User: What chemical problem does a binder face at this site on bacterial S-adenosylmethionine decarboxylase proenzyme?

The target sequence is: MKVLGRHVLTEFYDCNNTVLDSVHQIQEYMEQAARAGGATIIQSVFHTSRPHGVSGVVVIAESHLAIHTWPAYGYAAIDLFTGGEGVDPWRVYAYLKDKLGAGQVSTMEMKRGQLDMPDGEITNKPSGH

The starting minibinder, 63 residues long, is: EPSIDKFIRRSKGMLEAAAKAYPDDTEVFLLLEEKEGGETVRATADMTLKQLKAKMKRVLAEQ

Computed backbone of the complex, before any changes:
């Protein structure tokens, strides 16, 4: 049961366009970034996006790491959600910043507490009506 | 030069979505990095979403 978590949203700008358009390099870098952060990789899925770019996800024991790239704009959007232990999102981010060659980065980390309701789930919304 | 105001203007949509979806007391850390002729320059802020909402209101009203 995860009551606390961290959600890190990162936008990378001015990246290496050739890297952003390579599904193989993006998959390798994403998997290695997850390992650099201390994550245990379960599975990953990556594919080319239309008309260019890569979309993918690395499923980790604690959550996930996802990416979308837009090579024509030198831009990549990445999100990481983790249960708050054993995974260091800043190591993930630093690895990817370097490998993608990002010139500008905007990152927001949100620290998450417990959910509104532990069992009923329906806090401010009627159920079953 | 990087600033949190620039972060807010550039990433308004992401920040508004987070502010709507998460409790006001959620702690956030913002980091904006830019390369300026090979040099990395940073701006950071630690705040709650409540504080971020207030700052966004001021920054975006200045546009």
């Amino acid at each position: 049961m995860k009551v606390l978590g961290r959600h890190v949203l990162t936008e990378f700008y001015d990246c290496n366009n050739t890297v952003l358009d390579s599904v193989h390099q993006i998959q390798e870098y994403m998997e290695q970034a997850a390992r650099a952060g201390g994550a245990t990789i379960i599975q990953s899925v990556f594919h080319t996006s239309r008309p260019h770019g890569v979309s993918g996800v690395v499923v980790i024991a604690e959550s996930h790491l996802a990416i979308h790239t837009w090579p024509a704009y030198g831009y990549a959007a990445i999100d990481l959600f983790t249960g708050g232990e054993g995974v260091d999102p800043w190591r993930v981010y630093a690895y990817l910043k370097d490998k993608l060659g990002a010139g500008q980065v905007s990152t927001m980390e949100m620290k998450r507490g417990q959910l509104d309701m532990p069992d009923g789930e329906i806090t401010n919304k009627p159920s079953g009506h | 030069e990087p600033s949190i105001d620039k972060f807010i203007r550039r990433s308004k949509g992401m920040l508004e979505a987070a502010a709507k979806a998460y409790p006001d007391d959620t702690e956030v850390f913002l980091l904006l990095e830019e390369k300026e002729g090979g040099e990395t320059v940073r701006a950071t802020a630690d705040m709650t979403l409540k504080q971020l909402k207030a700052k966004m209101k001021r920054v975006l009203a200045e546009q």

Model: It has to satisfy the backbone hydrogen bonds of an exposed strand while covering a mix of greasy and polar side chains. The structures and binding changes described here are computed predictions, not observations.

The binder's first strand, E27 to K35, pairs with the target strand running from G103 to K111. Its first helix lies across the target's sheet, meeting nonpolar L9, M108 and M110 as well as polar E11, Q104 and S106.

User: Taking the start as the working design, which way does binding move with F to T at position 7, Y to L at 22 and R to S at 42?

Model: Predicted binding deteriorates, so the start is kept. Binder F7 rests against target S106 and T107, while Y22 hydrogen-bonds to target H7 and lies against M110 and R112. Binder R42 has no lasting contact. Losing the two rings may remove useful packing, but the variant cannot be placed reliably.

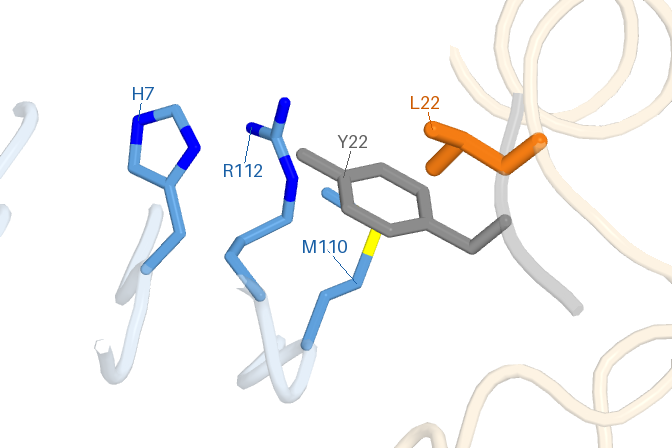
Y to L at position 22, with the old side chain gray, the new one orange, and target H7, M110 and R112 blue. Each close-up shows one of several predicted models, with close polar atoms joined by dashes; some don't hold up in repeat predictions, and the text doesn't count them.

User: What is expected from F to N at position 7, Y to F at 22 and L to Y at 30?

Model: Binding is likely to be greatly impaired, and no dependable bound arrangement emerges. Phenylalanine lacks the hydroxyl that could bond to target H7, and tyrosine may be too bulky where binder L30 meets target M108. Neither effect can be separated from the loss of binder F7.

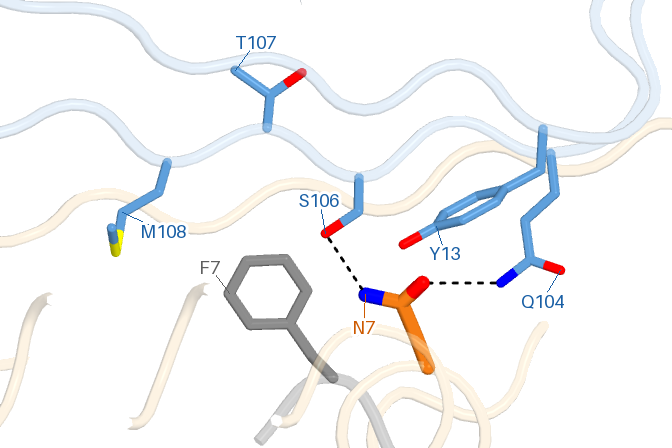
F to N at position 7, with target Y13, Q104, S106, T107 and M108.

User: Is binding increased, decreased or unchanged by Y to L at position 22, F to R at 29 and K to I at 35?

Model: Sharply decreased in the prediction, with the binder's placement uncertain. Besides losing Y22, the variant puts a charge where binder F29 lies against target W90, plausibly a poor exchange for aromatic packing. Binder K35 bonds to target G103 through its backbone.

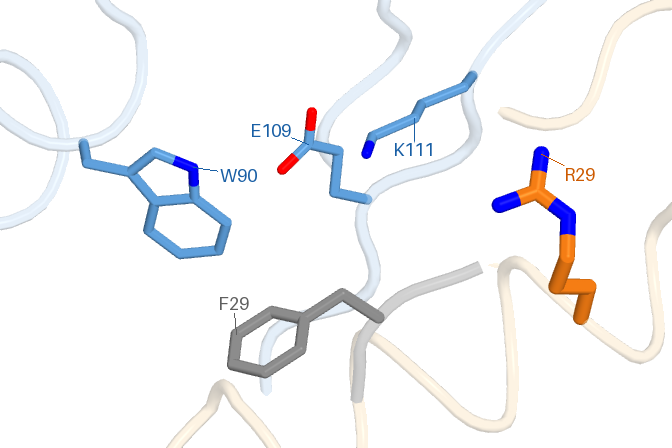
F to R at position 29, overlaid on the earlier pose, with target W90, E109 and K111.

User: After L to G at position 30, E to D at 33 and E to G at 34, how does the binder compare?

Model: It is predicted to bind far worse, with no clear docking position. Glycines remove the side chains that meet target M108 and Q104 and may loosen the pairing strand. Aspartate may also be too short to reach target Y93 and K97 as binder E33 does.

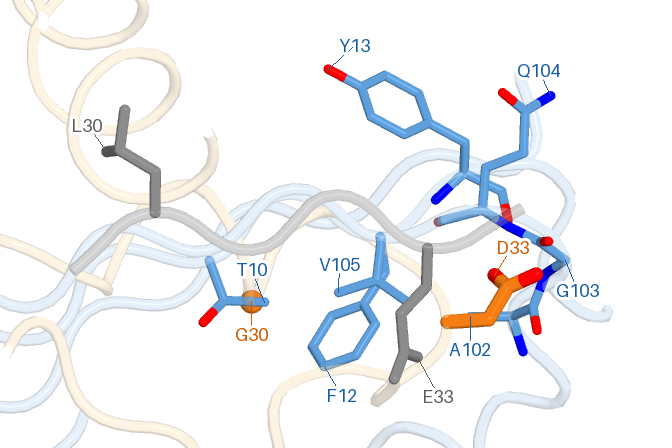
E to D at position 33 and L to G at 30, overlaid on the earlier pose, with target residues including Y13, Q104 and V105.

User: Does L to M at position 49 make a stronger binder?

Model: Yes, much stronger by prediction, and it becomes the working design. In the binder's second helix, L49 has no stable target contact, whereas M49 just grazes target M110. Binder Y22 also gains packing against target H7. Flexible methionine may help its neighbors settle, though these small changes do not fully explain so large a gain.

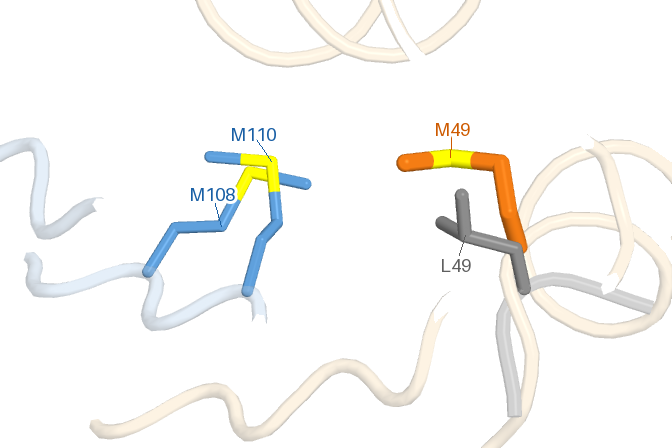
L to M at position 49, with target M108 and M110.

User: What happens to affinity with L to F at position 32?

Model: Predicted affinity holds steady, so the replacement is not adopted. The ring extends this strand position's contact from target S106 to Q104 and V105, and binder R10 and E34 gain hydrogen bonds, but the added contacts bring no clear benefit.

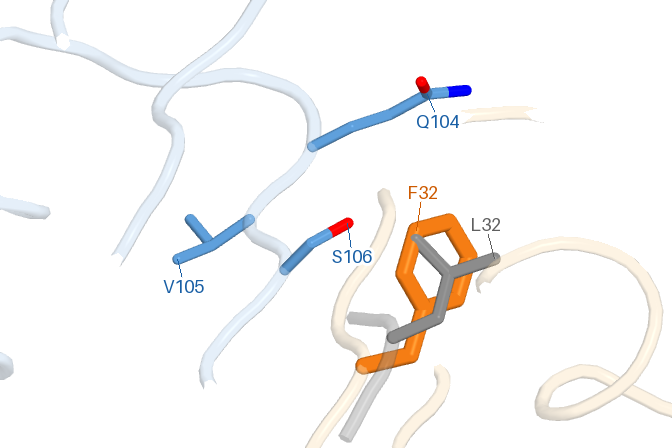
L to F at position 32, with target Q104, V105 and S106.

User: Which way does binding go with R to Y at position 10, M to N at 14 and F to Y at 29?

Model: Modelled binding deteriorates greatly. Binder Y10 still touches target Q104 but loses arginine's hydrogen bond to it and the packing on Y13. Binder N14 bonds to target E11, giving up methionine's contact with L9 and M108. Position 29 keeps its contacts, which makes the two helix replacements the likelier causes.

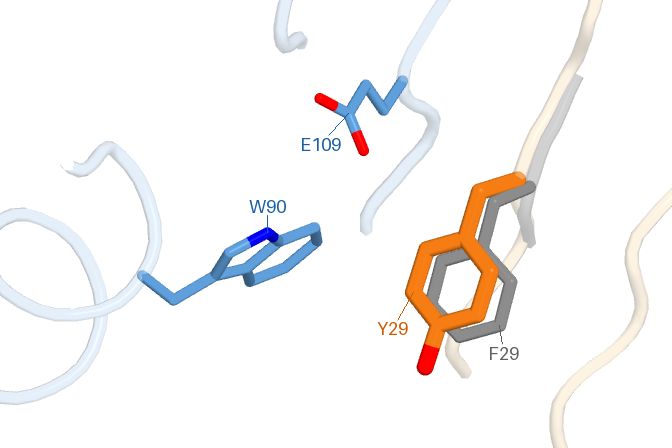
F to Y at position 29, with target W90 and E109.

User: What is the expected outcome of L to N at position 30?

Model: Binding is likely to be severely impaired. Leucine sits against target M108, whereas asparagine bonds to target E109 and the binder shifts. Binder S11 loses its bond to target E11, F29 leaves target W90, and L31 loses its backbone pairing with target T107. This suggests that a nonpolar side chain here helps keep the strands aligned.

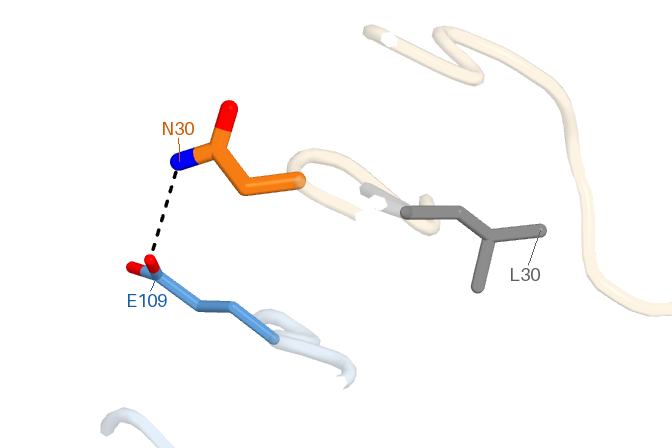
L to N at position 30, with the old binder overlaid on the new pose and target E109 shown.

User: How would you classify the effect of K to R at position 35?

Model: Computed binding is essentially unchanged, and lysine stays. Both residues bond to target G103 through the backbone, which probably makes the choice between these positive side chains unimportant.

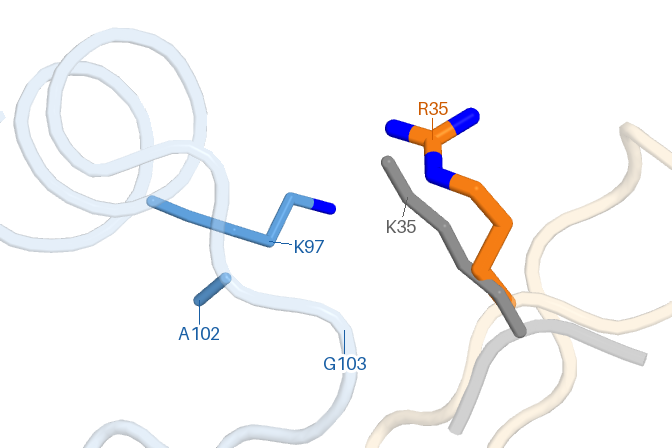
K to R at position 35, with target K97, A102 and G103.

User: How does the binder compare after F to M at position 7, L to F at 32 and K to R at 35?

Model: It is predicted to bind better, and all three enter the working design. Binder M7 keeps the contacts with target S106 and T107, F32 spans target Q104 to S106, and R35 retains the backbone bond. Binder M14 now reaches target S106 and E34 bonds to target Q104, though E33 loses packing on target K97. The replacements at 32 and 35 are each neutral alone, so the gain may come from M7 or from the combination.

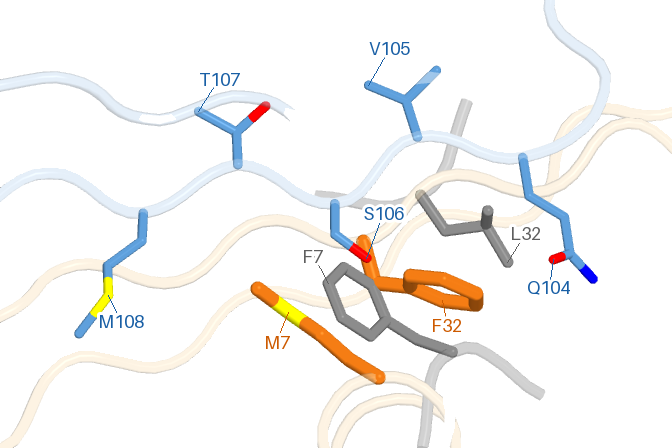
F to M at position 7 and L to F at 32, with target Q104 through M108.

User: Is the variant with M to T at position 14, E to H at 33 and E to S at 34 stronger?

Model: No, it is predicted to be much weaker. Binder T14 bonds to target E11 but no longer reaches L9 or S106. Binder H33 keeps the backbone pairing but loses the salt bridge to target K97 and the bond to Y93. Binder S34 preserves the contacts with target Q104, so the other two losses probably matter more.

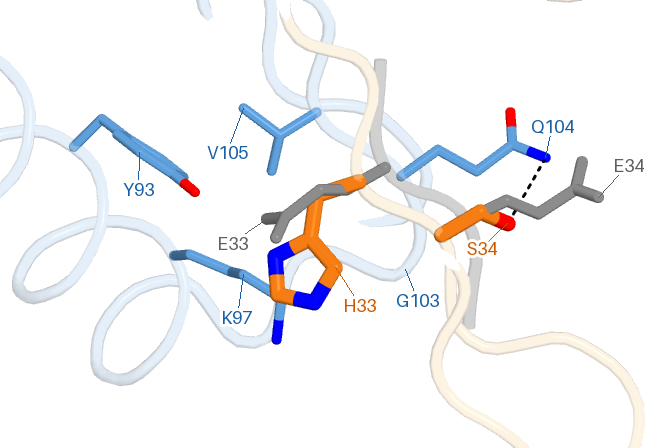
E to H at position 33 and E to S at 34, with target Y93, K97 and G103 through V105.

User: How does affinity respond to E to H at position 34?

Model: Predicted affinity stays about level, and glutamate is retained. Histidine only brushes target G103 and Q104, and binder R35 loses its backbone bond, while E33 regains packing on target K97. This end of the strand seems fairly tolerant.

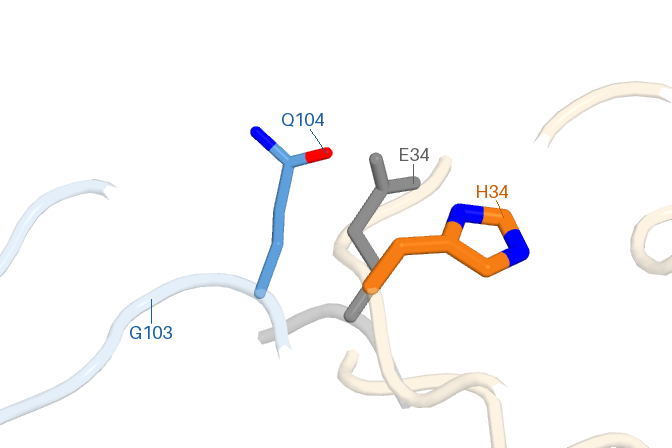
E to H at position 34, with target G103 and Q104.

User: In which direction do E to I at position 36, T to E at 40 and V to G at 41 move binding?

Model: Predicted binding improves, making this the working design. E40, on the binder's second strand, forms a salt bridge with target K97 where threonine has no regular contact. Positions 36 and 41 make no lasting contact before or after, and binder L31 and E33 lose interactions with target Y93. The new charge pair is a plausible cause, but it is not tested alone.

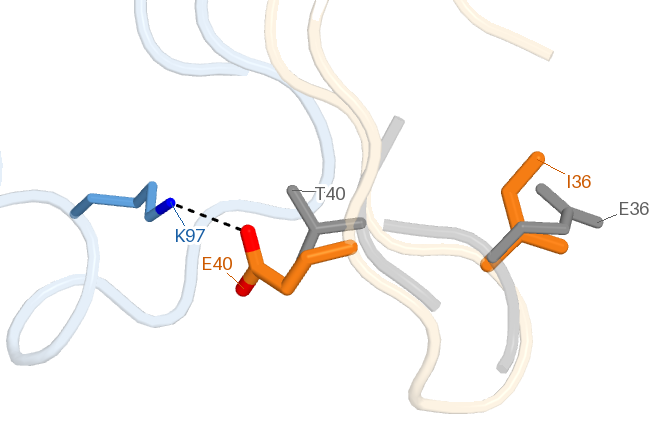
T to E at position 40 and E to I at 36, with target K97.

User: What should I expect from M to F at position 7, T to A at 26 and F to H at 32?

Model: Binding is expected to be greatly impaired. Position 7 keeps its partners, but alanine loses the contact between binder T26 and target M110. Binder H32 trades broad packing for hydrogen bonds to target V105 and S106, which may not repay the cost of shedding water.

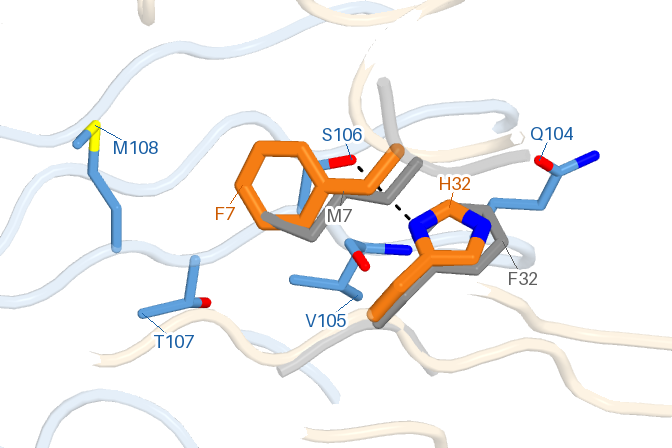
F to H at position 32 and M to F at 7, with target Q104 through M108.

User: How would you classify T to L at position 26, L to Q at 31 and E to W at 33?

Model: Predicted binding is strongly decreased, and the complex is too uncertain to show new contacts. In the working design, these positions meet target M110, W90 and K97, respectively. Glutamine probably suits the W90 ring less well than leucine, and tryptophan cannot form a salt bridge.

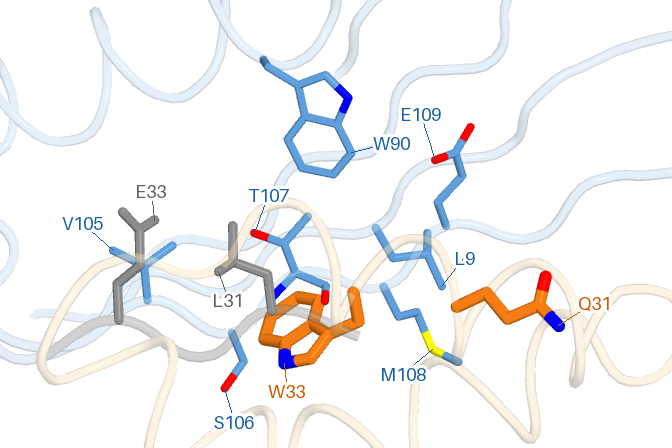
E to W at position 33 and L to Q at 31, overlaid on the earlier pose, with target L9, W90 and V105 through E109.

User: How does the binder fare with S to D at position 11, L to V at 15 and F to L at 32?

Model: It binds far worse in the prediction. Binder S11 hydrogen-bonds to target E11, Y13 and S106. Aspartate keeps the latter two partners but puts a negative charge beside target E11, suggesting repulsion. Binder V15 still meets target M108, while L32 only skims target V105 and S106, so reduced packing may contribute.

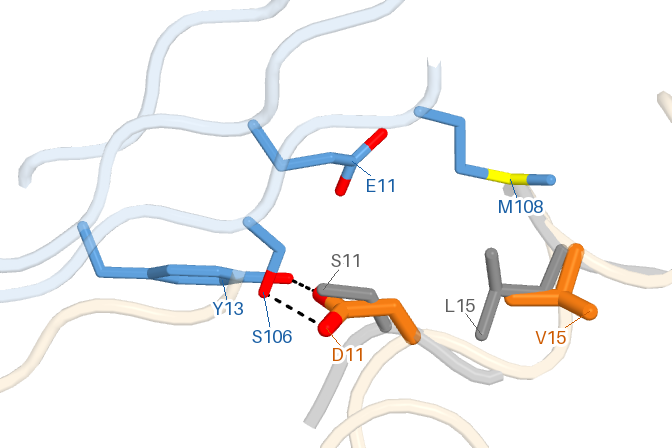
S to D at position 11 and L to V at 15, with target E11, Y13, S106 and M108.

User: Do V to L at position 28, E to Q at 33 and E to R at 40 give a stronger binder?

Model: No, a much weaker one is predicted, with no trustworthy placement. Both acidic partners of target K97 disappear, and one becomes positive, which could repel the lysine. Leucine may also crowd the spot where binder V28 meets target M108.

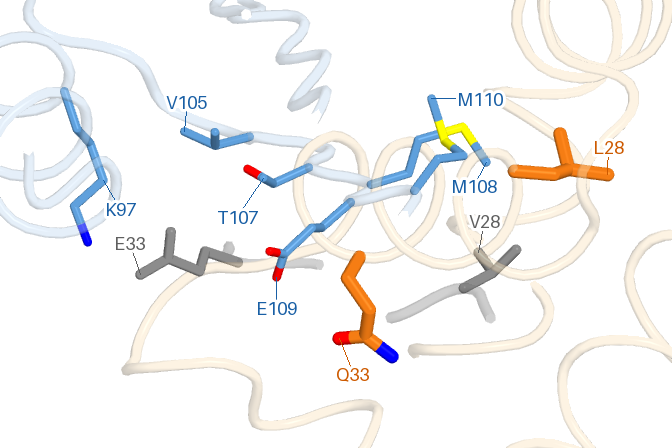
E to Q at position 33 and V to L at 28, overlaid on the earlier pose, with target residues including K97, V105 and M108.

User: What do K to A at position 6, F to S at 32 and R to M at 35 do to affinity?

Model: Predicted affinity falls steeply, and the binding geometry is unresolved. Binder K6 only grazes target Q104, and R35 bonds through its backbone. Removing the F32 ring from target Q104 to S106 is therefore a reasonable, though unproven, explanation.

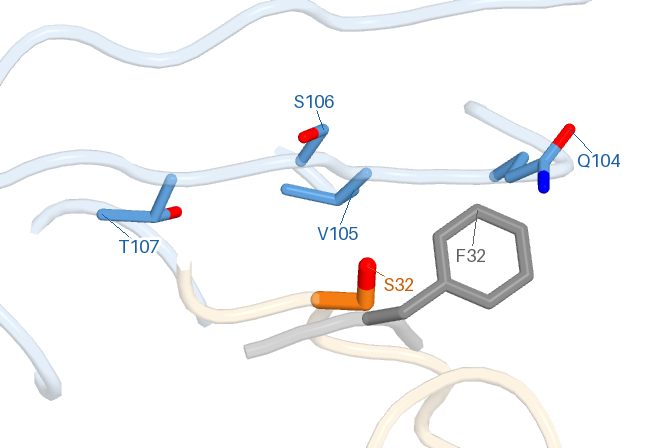
F to S at position 32, with target Q104 through T107.

User: Which way does binding move with M to H at position 14?

Model: Modelled binding deteriorates. Histidine bonds to target E11 but gives up methionine's packing on L9 and S106. Asparagine and threonine make a similar trade, suggesting that reaching nonpolar target L9 is worth more than that hydrogen bond.

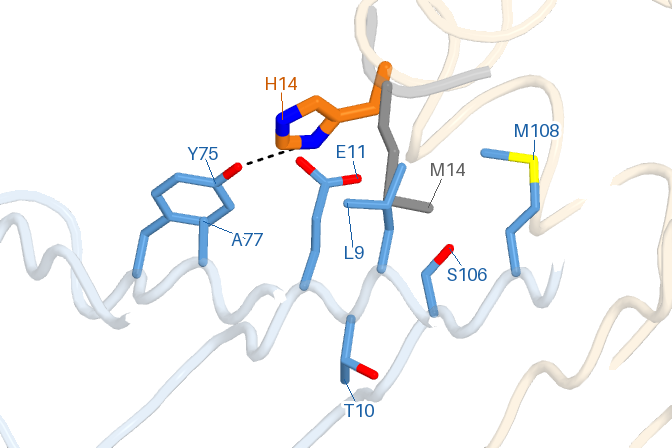
M to H at position 14, with target residues including L9, E11, S106 and M108.

User: Which design is best overall?

Model: The working design, which carries M7, F32, R35, I36, E40, G41 and M49. It is predicted to bind far better than the start, with a confidently modelled interface.

Its sequence is: EPSIDKMIRRSKGMLEAAAKAYPDDTEVFLLFEERIGGEEGRATADMTMKQLKAKMKRVLAEQ

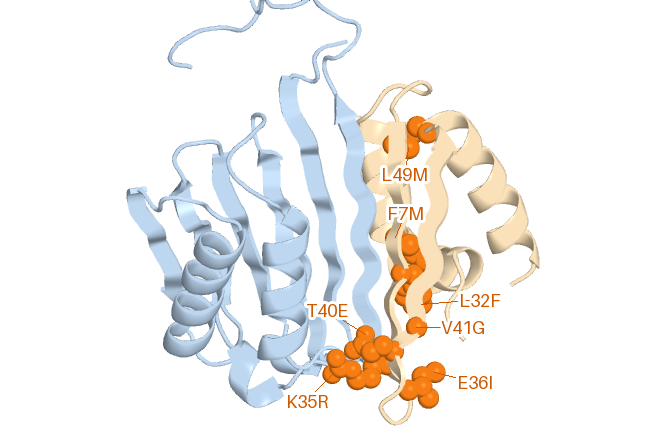
The final complex, with the target pale blue, the binder pale orange and side chains that differ from the start as orange spheres.

User: What does this target want from a binder?

Model: The predictions favor a strand paired along target G103 to K111, backed by nonpolar side chains. Binder L15, V28 and L30 cover target M108, F29 and L31 meet target W90, and M14 reaches target L9. Single replacements most directly support L30, M14 and, at the edge of the interface, M49.

Evidence from combined replacements is less certain. It favors M7 together with F32 over target S106, an aromatic Y22 by target H7, a small neutral S11 beside target E11, and acidic residues at 33 and 40 facing target K97. Binder positions 34 and 35 tolerate some change.

The predictions disfavor glycines in the pairing strand, a negative charge beside target E11, and loss of the acids near target K97. Above all, they disfavor trading nonpolar packing for hydrogen bonds at binder positions 14 and 30.